# Shaping a nanobody against a TfoX N-terminal domain protein

The target is a TfoX N-terminal domain-containing protein from Rubellimicrobium mesophilum, and the sequence used may be just one of its domains. The site spans several strands and neighbouring loops, with a mixture of hydrophobic, polar and charged side chains.

Target sequence: MDLAMRDRDLEQRLRADLTTRDGITETTMFGSLAFLLRGNLLACASHEGLLARLGRGNEGWALALPGVTTPMSGTRSMKGWVRLPPGLAADPALRARVLDAATAFVASLPPK

Starting nanobody: EVQLVESGGGLVQAGGSLRLSCVASGINFRFSFMAWYRQPPGNERDWVATIIDDDIDYADSVKGRFTVSRDNAKNTLYLQMNSLEPEDTATYYCWDFLIDIWGQGTLVTVSS

In silico complex, binder last:
Amino acid sequence: MDLAMRDRDLEQRLRADLTTRDGITETTMFGSLAFLLRGNLLACASHEGLLARLGRGNEGWALALPGVTTPMSGTRSMKGWVRLPPGLAADPALRARVLDAATAFVASLPPK
Amino acid sequence: EVQLVESGGGLVQAGGSLRLSCVASGINFRFSFMAWYRQPPGNERDWVATIIDDDIDYADSVKGRFTVSRDNAKNTLYLQMNSLEPEDTATYYCWDFLIDIWGQGTLVTVSS
Repeated sequence: MDLAMRDRDLEQRLRADLTTRDGITETTMFGSLAFLLRGNLLACASHEGLLARLGRGNEGWALALPGVTTPMSGTRSMKGWVRLPPGLAADPALRARVLDAATAFVASLPPK
Repeated sequence: EVQLVESGGGLVQAGGSLRLSCVASGINFRFSFMAWYRQPPGNERDWVATIIDDDIDYADSVKGRFTVSRDNAKNTLYLQMNSLEPEDTATYYCWDFLIDIWGQGTLVTVSS
């Protein structure tokens, strides 16, 4: 991953989609902007696109879409997460569907 | 620029304990997407643990003996290693796999 670059357009799109939801906060991570729901990590925006937390077993519909991938930690997959490249993340209907699914899952987690 | 620095390695007798630290240079580093790896002398890097938000998975060989924790106020990720065995001898690395940065490593030597 390229450490140096944020995607400010995607960050603004996520803010627009998320700021009205109760319990949303932001934090800057190096190279990305992260959104949390009641303290639990929900989604990240970077130049590589949208990383979203759908929850294990909930990601299948998204992974069936062309271009949507499972993020990797070396050789290990980040199960329950999906990555939408910037072109897909720019689609407001797809982005909203992904963020709604992520919100539903993360809302089921104990608040922090 | 973000750097990760491991410390806390050293020589320890079998059955002993060590706590490794991984300190991030930077303010508000959250350690949300981290891994511990180790490289035994003359061997490839082996996976030790993966940290995704509060979800922590351990390699079977260390489960029950090693514990990951973090202190975000100190920008520090910890690896507590108990019941150490000679086969735990390795250089230990922390890795932020979202932004793909590695520490320089800290050597742990477990003598019988």

Numbering runs sequentially along each chain, not by an antibody scheme. All structures and outcomes here are model predictions, untested by experiment. Each candidate is built on, and compared with, the best design so far, called the reference. The first reference is the starting nanobody, which cannot be placed reliably on the target.

## 1. D53E and D54N

With D53E and D54N in CDR2, the candidate scores below the reference. One replacement lengthens an acidic side chain and the other removes a charge, but neither design docks convincingly, so contacts offer no explanation. Both aspartates stay.

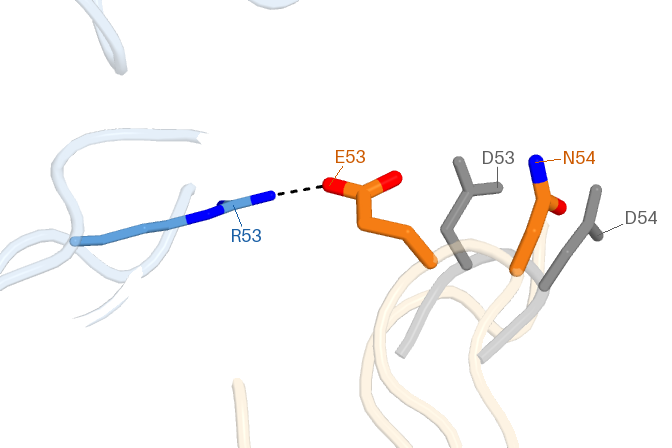
D53E and D54N near target R53, with the old binder overlaid on the new pose, old side chains in gray, new ones in orange and target residues in blue. Each close-up shows one of several predicted models, with close polar atoms joined by dashes; the text counts only contacts that most of the models share.

## 2. R30V and L98S

Combining R30V in CDR1 with L98S in CDR3 sends computed binding down. The binder gives up a positive charge and a leucine's hydrophobic surface, but its position remains too uncertain to blame either. The reference is unchanged.

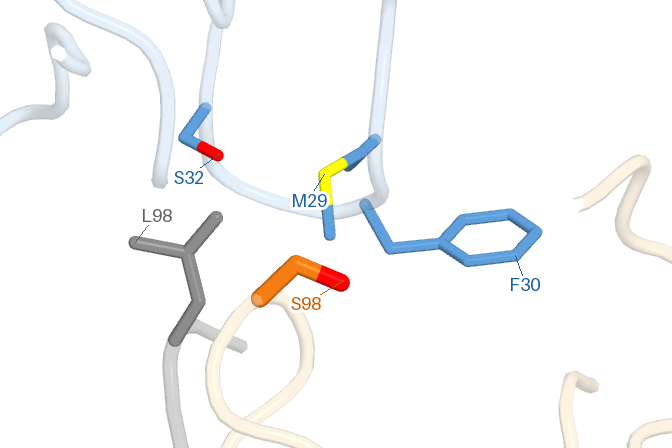
L98S near target M29, F30 and S32, with the old binder overlaid on the new pose.

## 3. F97R

F97R, in CDR3, outperforms the reference in silico. The binder now settles into a defined pose. Its arginine forms a salt bridge with target E48, hydrogen-bonds to the backbone of target M72, and lies against target M72, S73 and M78. A long stem with a charged tip can supply both packing and polar anchoring, which probably suits this spot better than phenylalanine. R97 is carried forward.

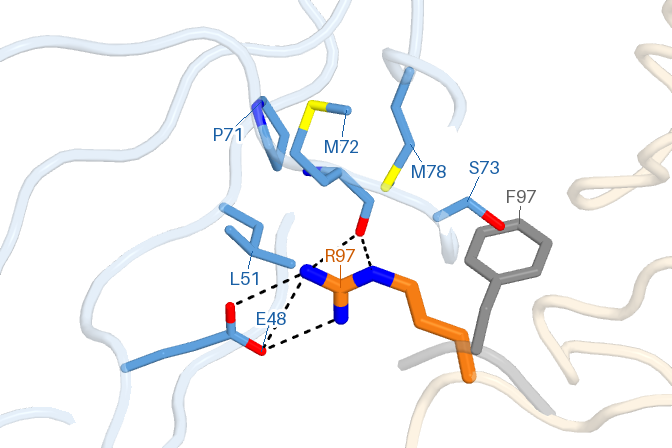
F97R with target E48, M72, S73 and M78.

## 4. F31N and I52L

F31N in CDR1 together with I52L in CDR2 is expected to reduce affinity sharply. In the reference, binder F31 rests on target T27 and L36, and binder I52 on target M78 and W81; the candidate has no dependable pose. Making one contact polar and reshaping the other could each do harm. Neither is kept.

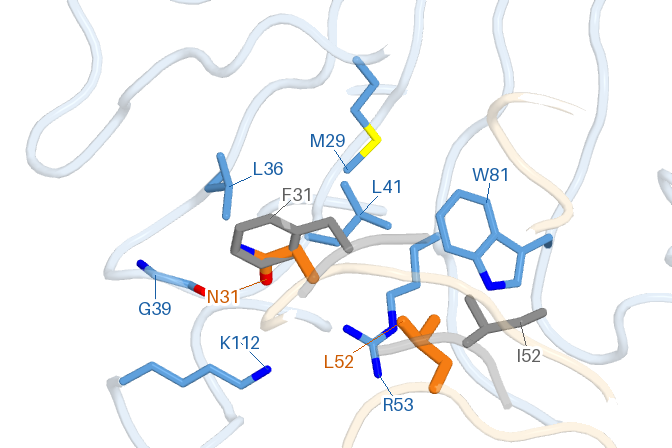
F31N and I52L among target M29, L36, L41 and W81.

## 5. N28L and R97Y

The candidate carrying N28L in CDR1 and R97Y in CDR3 scores far below the reference. Again the pose becomes uncertain. Leucine cannot make the side-chain hydrogen bond that binder N28 offers target T27, and tyrosine cannot form a salt bridge with target E48. Either loss may matter, and both replacements are dropped.

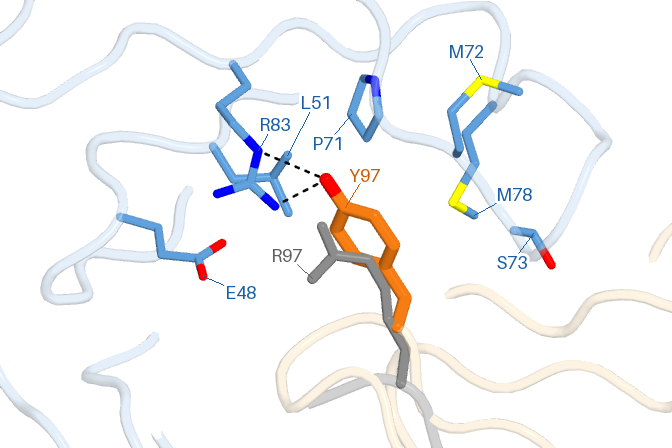
R97Y with target E48, P71, M72 and M78.

## 6. F31I and I99A

With F31I in CDR1 and I99A in CDR3, computed binding goes up substantially. Binder I31 has no persistent contact where phenylalanine met target T27 and L36. Binder A99 still touches target F30, now joined by binder L4, A24 and F29. Meanwhile, binder Y37 loses its hydrogen bond to the target T75 backbone, and binder D57 its salt bridge to target K79. Smaller side chains may let the nanobody seat differently, though the credit cannot be divided here. This becomes the reference.

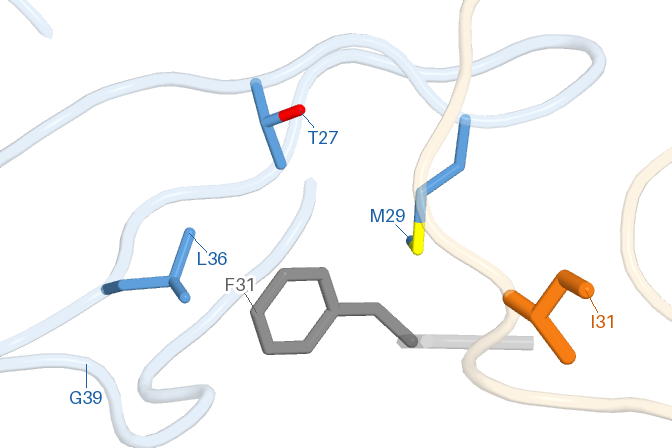
F31I near target T27, M29 and L36.

## 7. I56T

The CDR2 replacement I56T is expected to enhance affinity. The isoleucine had no lasting contact, and threonine only grazes target R56, but the pose shifts. Binder N28 hydrogen-bonds to target T27, binder R30 meets target K112, and binder I31 meets target M29, while binder L4, A24 and F29 leave target F30. The benefit seems to come through this repositioning. T56 is retained.

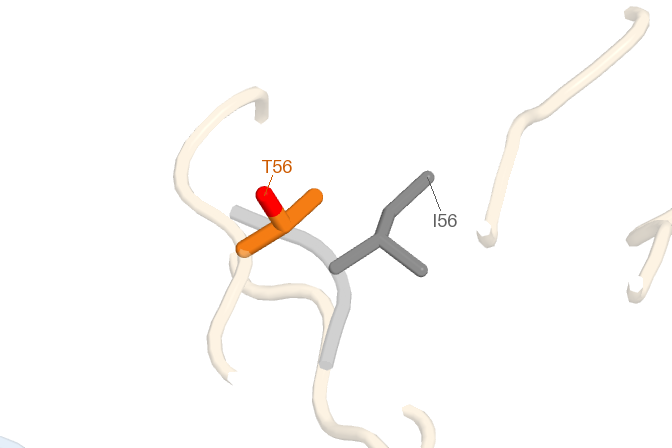
I56T, with no target residue near enough to be drawn.

## 8. F33W

F33W, in CDR1, underperforms in silico. Tryptophan keeps the phenylalanine's contacts with target M29, L41, M78 and W81 and adds target C44 and L51, while binder R30 leaves target K112. The larger ring may fit less comfortably, though the contacts do not show why. F33 stays.

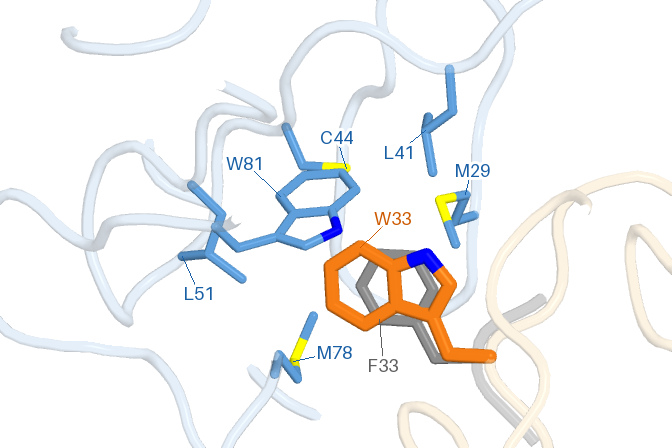
F33W among target M29, L41, C44, L51, M78 and W81.

## 9. A99I

Restoring isoleucine in CDR3 with A99I drives computed binding far down. Both side chains touch target F30, and binder F33 even gains target C44, so contacts alone do not account for the drop. Isoleucine may be too bulky here, which suggests that I99A contributed to the gain in candidate 6. The reference keeps A99.

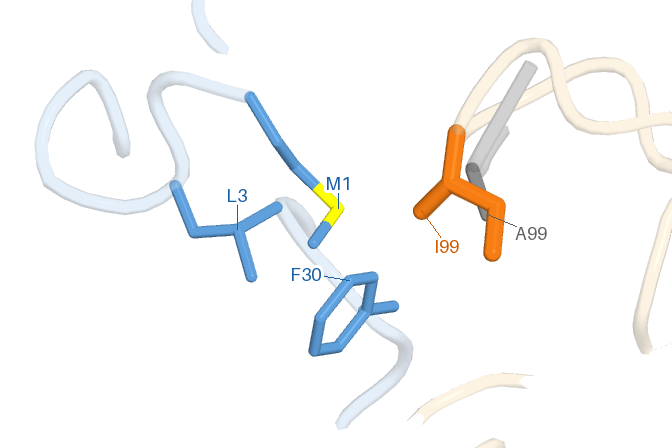
A99I beside target M1, L3 and F30.

## 10. A99D

A99D, at the same position, scores far below the reference. Alanine sat against target F30, whereas with aspartate the binder cannot be placed reliably. Holding a carboxylate against an aromatic ring, partly stripped of water, is probably costly. The replacement is discarded.

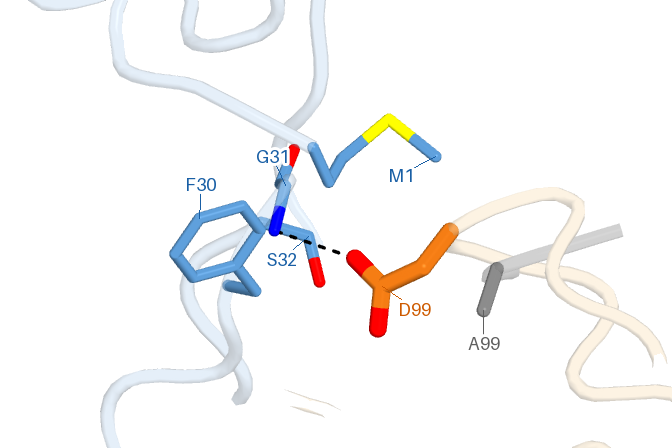
A99D near target M1, F30 and S32.

## 11. T50Y and A99T

Pairing T50Y in CDR2 with A99T in CDR3 outperforms the reference in silico. Binder T50 only brushed target S73; tyrosine lies against target S73 and M78 and hydrogen-bonds to the target K79 backbone. Binder T99, uncharged and smaller than isoleucine, maintains the contact with target F30. Binder F33 gains target C44, while binder R30, I31 and R97 lose target K112, L36 and S73, respectively. Tyrosine's reach is a plausible explanation, but neither replacement is isolated. Both go forward.

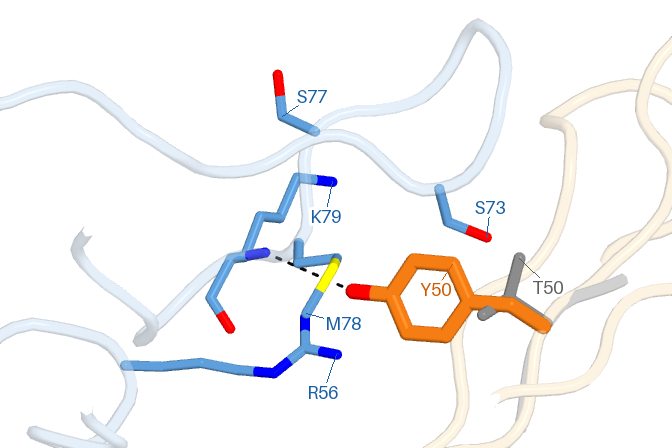
T50Y with target S73, M78 and K79.

## 12. I52L

On its own, I52L in CDR2 is expected to reduce affinity greatly. Leucine keeps target M78 and W81 and adds target L41, but binder F33 loses target M29, L41 and C44 and meets target S73 instead. Binder D55 gains a hydrogen bond to target W81, while binder K63 comes near the similarly charged target R76. Moving one methyl branch apparently disturbs the neighbouring ring's packing. I52 stays.

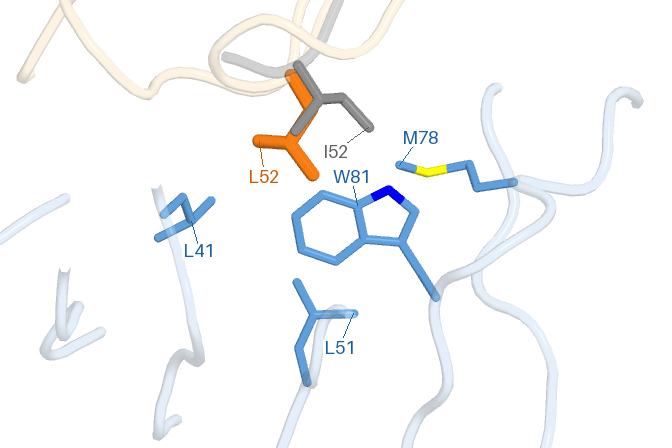
I52L with target L41, L51, M78 and W81.

## 13. R97F

Reverting CDR3 with R97F makes computed binding fall steeply. Phenylalanine contacts target P71, M72 and M78, but the salt bridge to target E48 and the hydrogen bond to the target M72 backbone disappear. Binder F33 also loses target M29 and C44. New hydrogen bonds from binder Y37 to target S73 and G74 apparently cannot compensate, and the arginine remains.

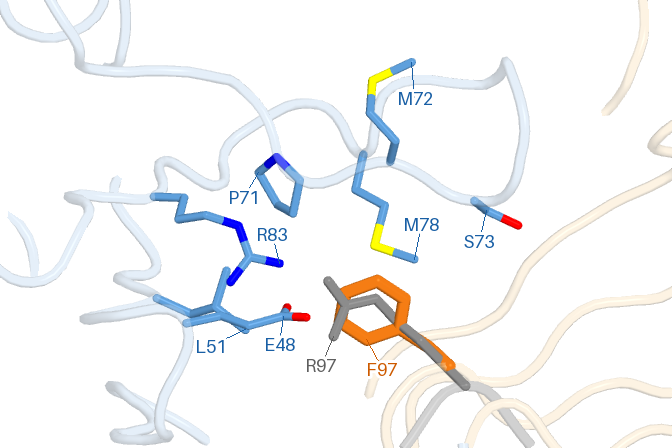
R97F with target E48, P71, M72 and M78.

## 14. I31L

I31L, in CDR1, scores about level with the reference. Leucine keeps target M29 and exchanges target T27 for L36, while binder N28 trades its hydrogen bond to target T27 for contact with target M29. This patch seems to accept either aliphatic shape. The reference keeps I31.

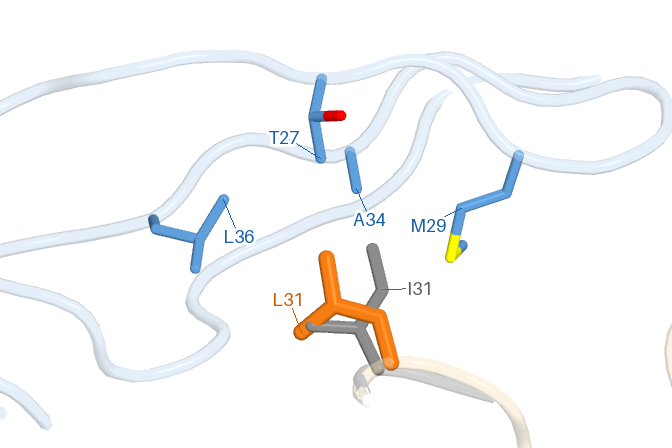
I31L near target T27, M29, A34 and L36.

## 15. Y50K

The CDR2 replacement Y50K underperforms badly in silico. Lysine hydrogen-bonds to the target S77 backbone but gives up the tyrosine's packing on target S73 and M78 and its bond to the target K79 backbone. Binder Y37 also loses its bond to target T75. A flexible cation is probably a poor substitute for a ring beside this basic loop. Y50 stays.

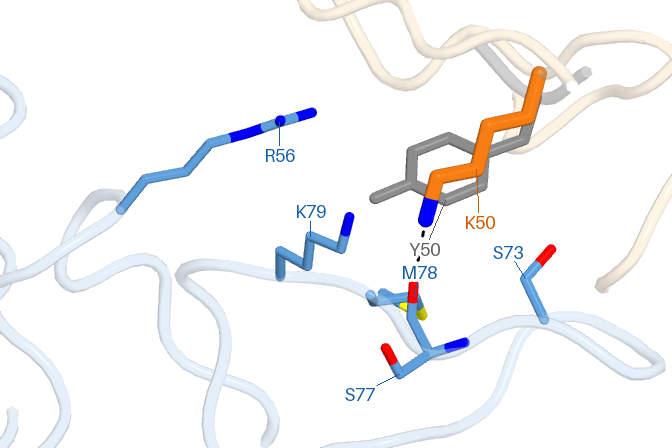
Y50K with target S73, S77, M78 and K79.

## 16. R97M

R97M, in CDR3, is expected to reduce affinity markedly. Methionine touches target P71 and M78 but cannot bond to target E48 or the M72 backbone as arginine does. Neighbouring contacts rearrange, with binder F33 exchanging target M29 and C44 for L51. A long flexible chain seems insufficient without the charged tip, so R97 is kept.

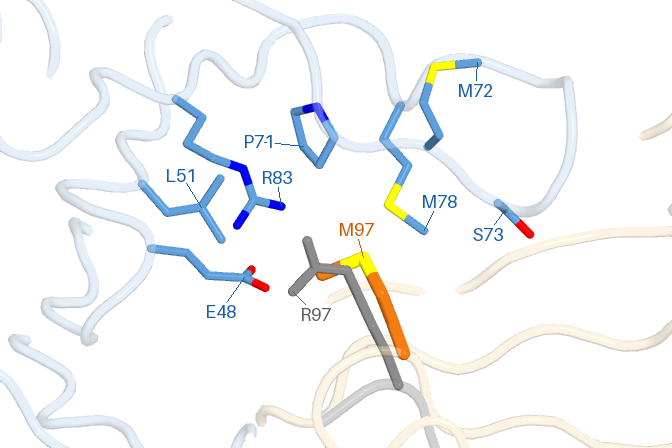
R97M with target E48, P71, M72 and M78.

## 17. Y58F

With Y58F in CDR2, computed binding is essentially unchanged. Tyrosine only skimmed target R76, and phenylalanine has no consistent partner. The hydroxyl looks dispensable, as does the bond from binder Y37 to the target T75 backbone, which is lost too. The reference stands.

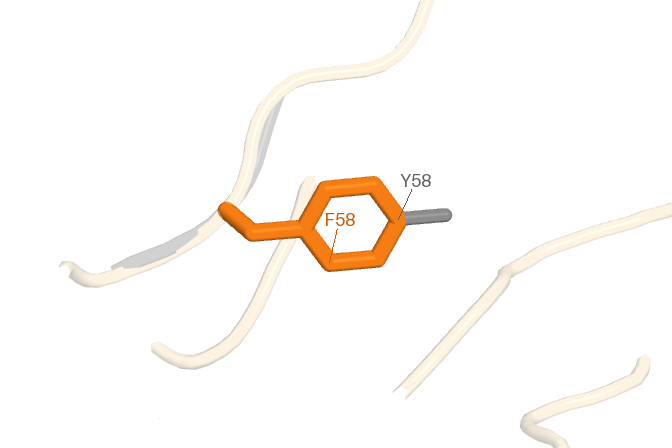
Y58F, with no target residue within drawing range.

## 18. I52L and L98K

I52L in CDR2 plus L98K in CDR3 scores below the reference. Binder L52 again adds target L41, and binder F33 again loses target M29, L41 and C44. Binder K98 keeps leucine's contact with target M29 and adds target F30, while binder W47 engages target S73. The drop is milder than with I52L alone, so lysine may offset some of the damage. Neither is adopted.

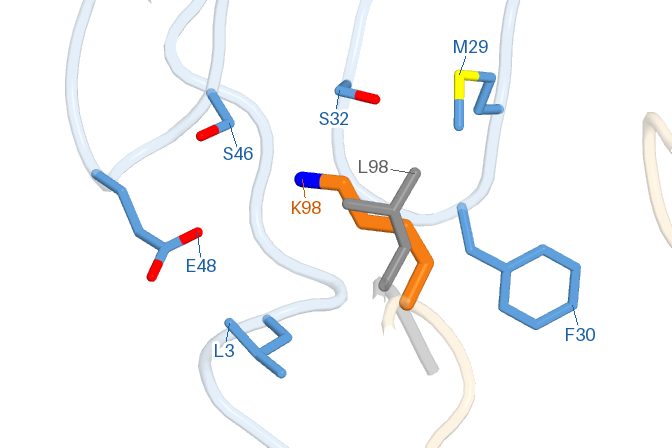
L98K near target M29, F30, S32 and E48.

## 19. F33W and L98K

F33W in CDR1 with L98K in CDR3 performs on a par with the reference in silico. Binder W33 keeps target M78 but exchanges target M29, L41 and C44 for P71, and binder K98 contacts target F30 instead of M29. Binder W47 gains a hydrogen bond to target S73, while binder Y50 and D57 lose their polar links to target K79. Gains and losses may cancel, and the reference is retained.

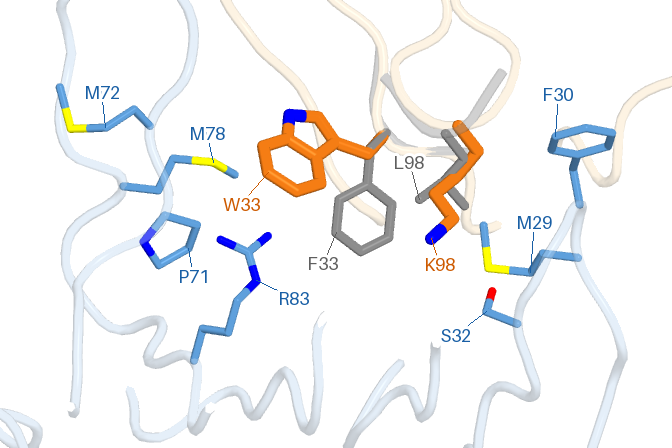
F33W and L98K with target M29, F30, P71 and M78.

## What this target wants from a binder

The best design is candidate 11, carrying F31I, T50Y, I56T, F97R and I99T. It scores far above the starting nanobody and has a confidently predicted interface.

Its sequence: EVQLVESGGGLVQAGGSLRLSCVASGINFRISFMAWYRQPPGNERDWVAYIIDDDTDYADSVKGRFTVSRDNAKNTLYLQMNSLEPEDTATYYCWDRLTDIWGQGTLVTVSS

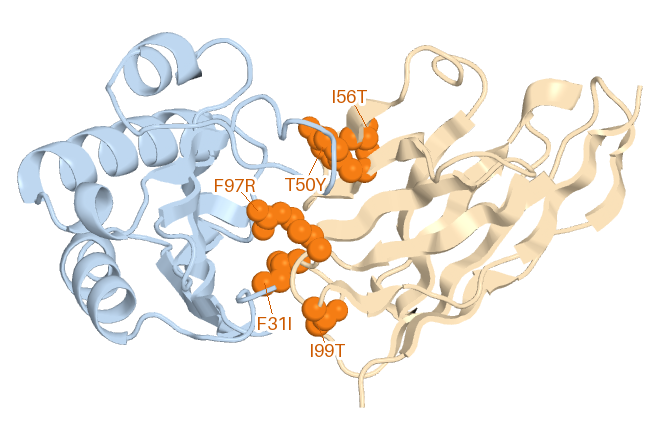
The final complex, with the target in pale blue, the binder in pale orange and side chains that differ from the start as orange spheres.

The predictions favor arginine at binder position 97, bridging to target E48 and the M72 backbone. They also favor a closely fitted hydrophobic centre: binder F33 on target M29, L41, C44 and M78, binder I52 on target M78 and W81, and binder Y50 along target S73 to K79. Binder position 99 does best with a small, uncharged residue against target F30, position 31 accepts isoleucine or leucine near target M29, and position 56 prefers threonine to isoleucine.

In the model, the acidic CDR2 complements the target's basic residues: binder D53 pairs with target R53 and K112, binder D54 with target K112, binder D55 with target R56, and binder D57 with target K79. None of these aspartates is varied alone.

At the binder's key positions, the predictions argue against uncharged substitutes at 97, isoleucine or aspartate at 99, lysine at 50, leucine at 52 and, as a lone replacement, tryptophan at 33. Extra contacts are no guarantee of better computed binding, especially when they displace a well-fitted neighbour.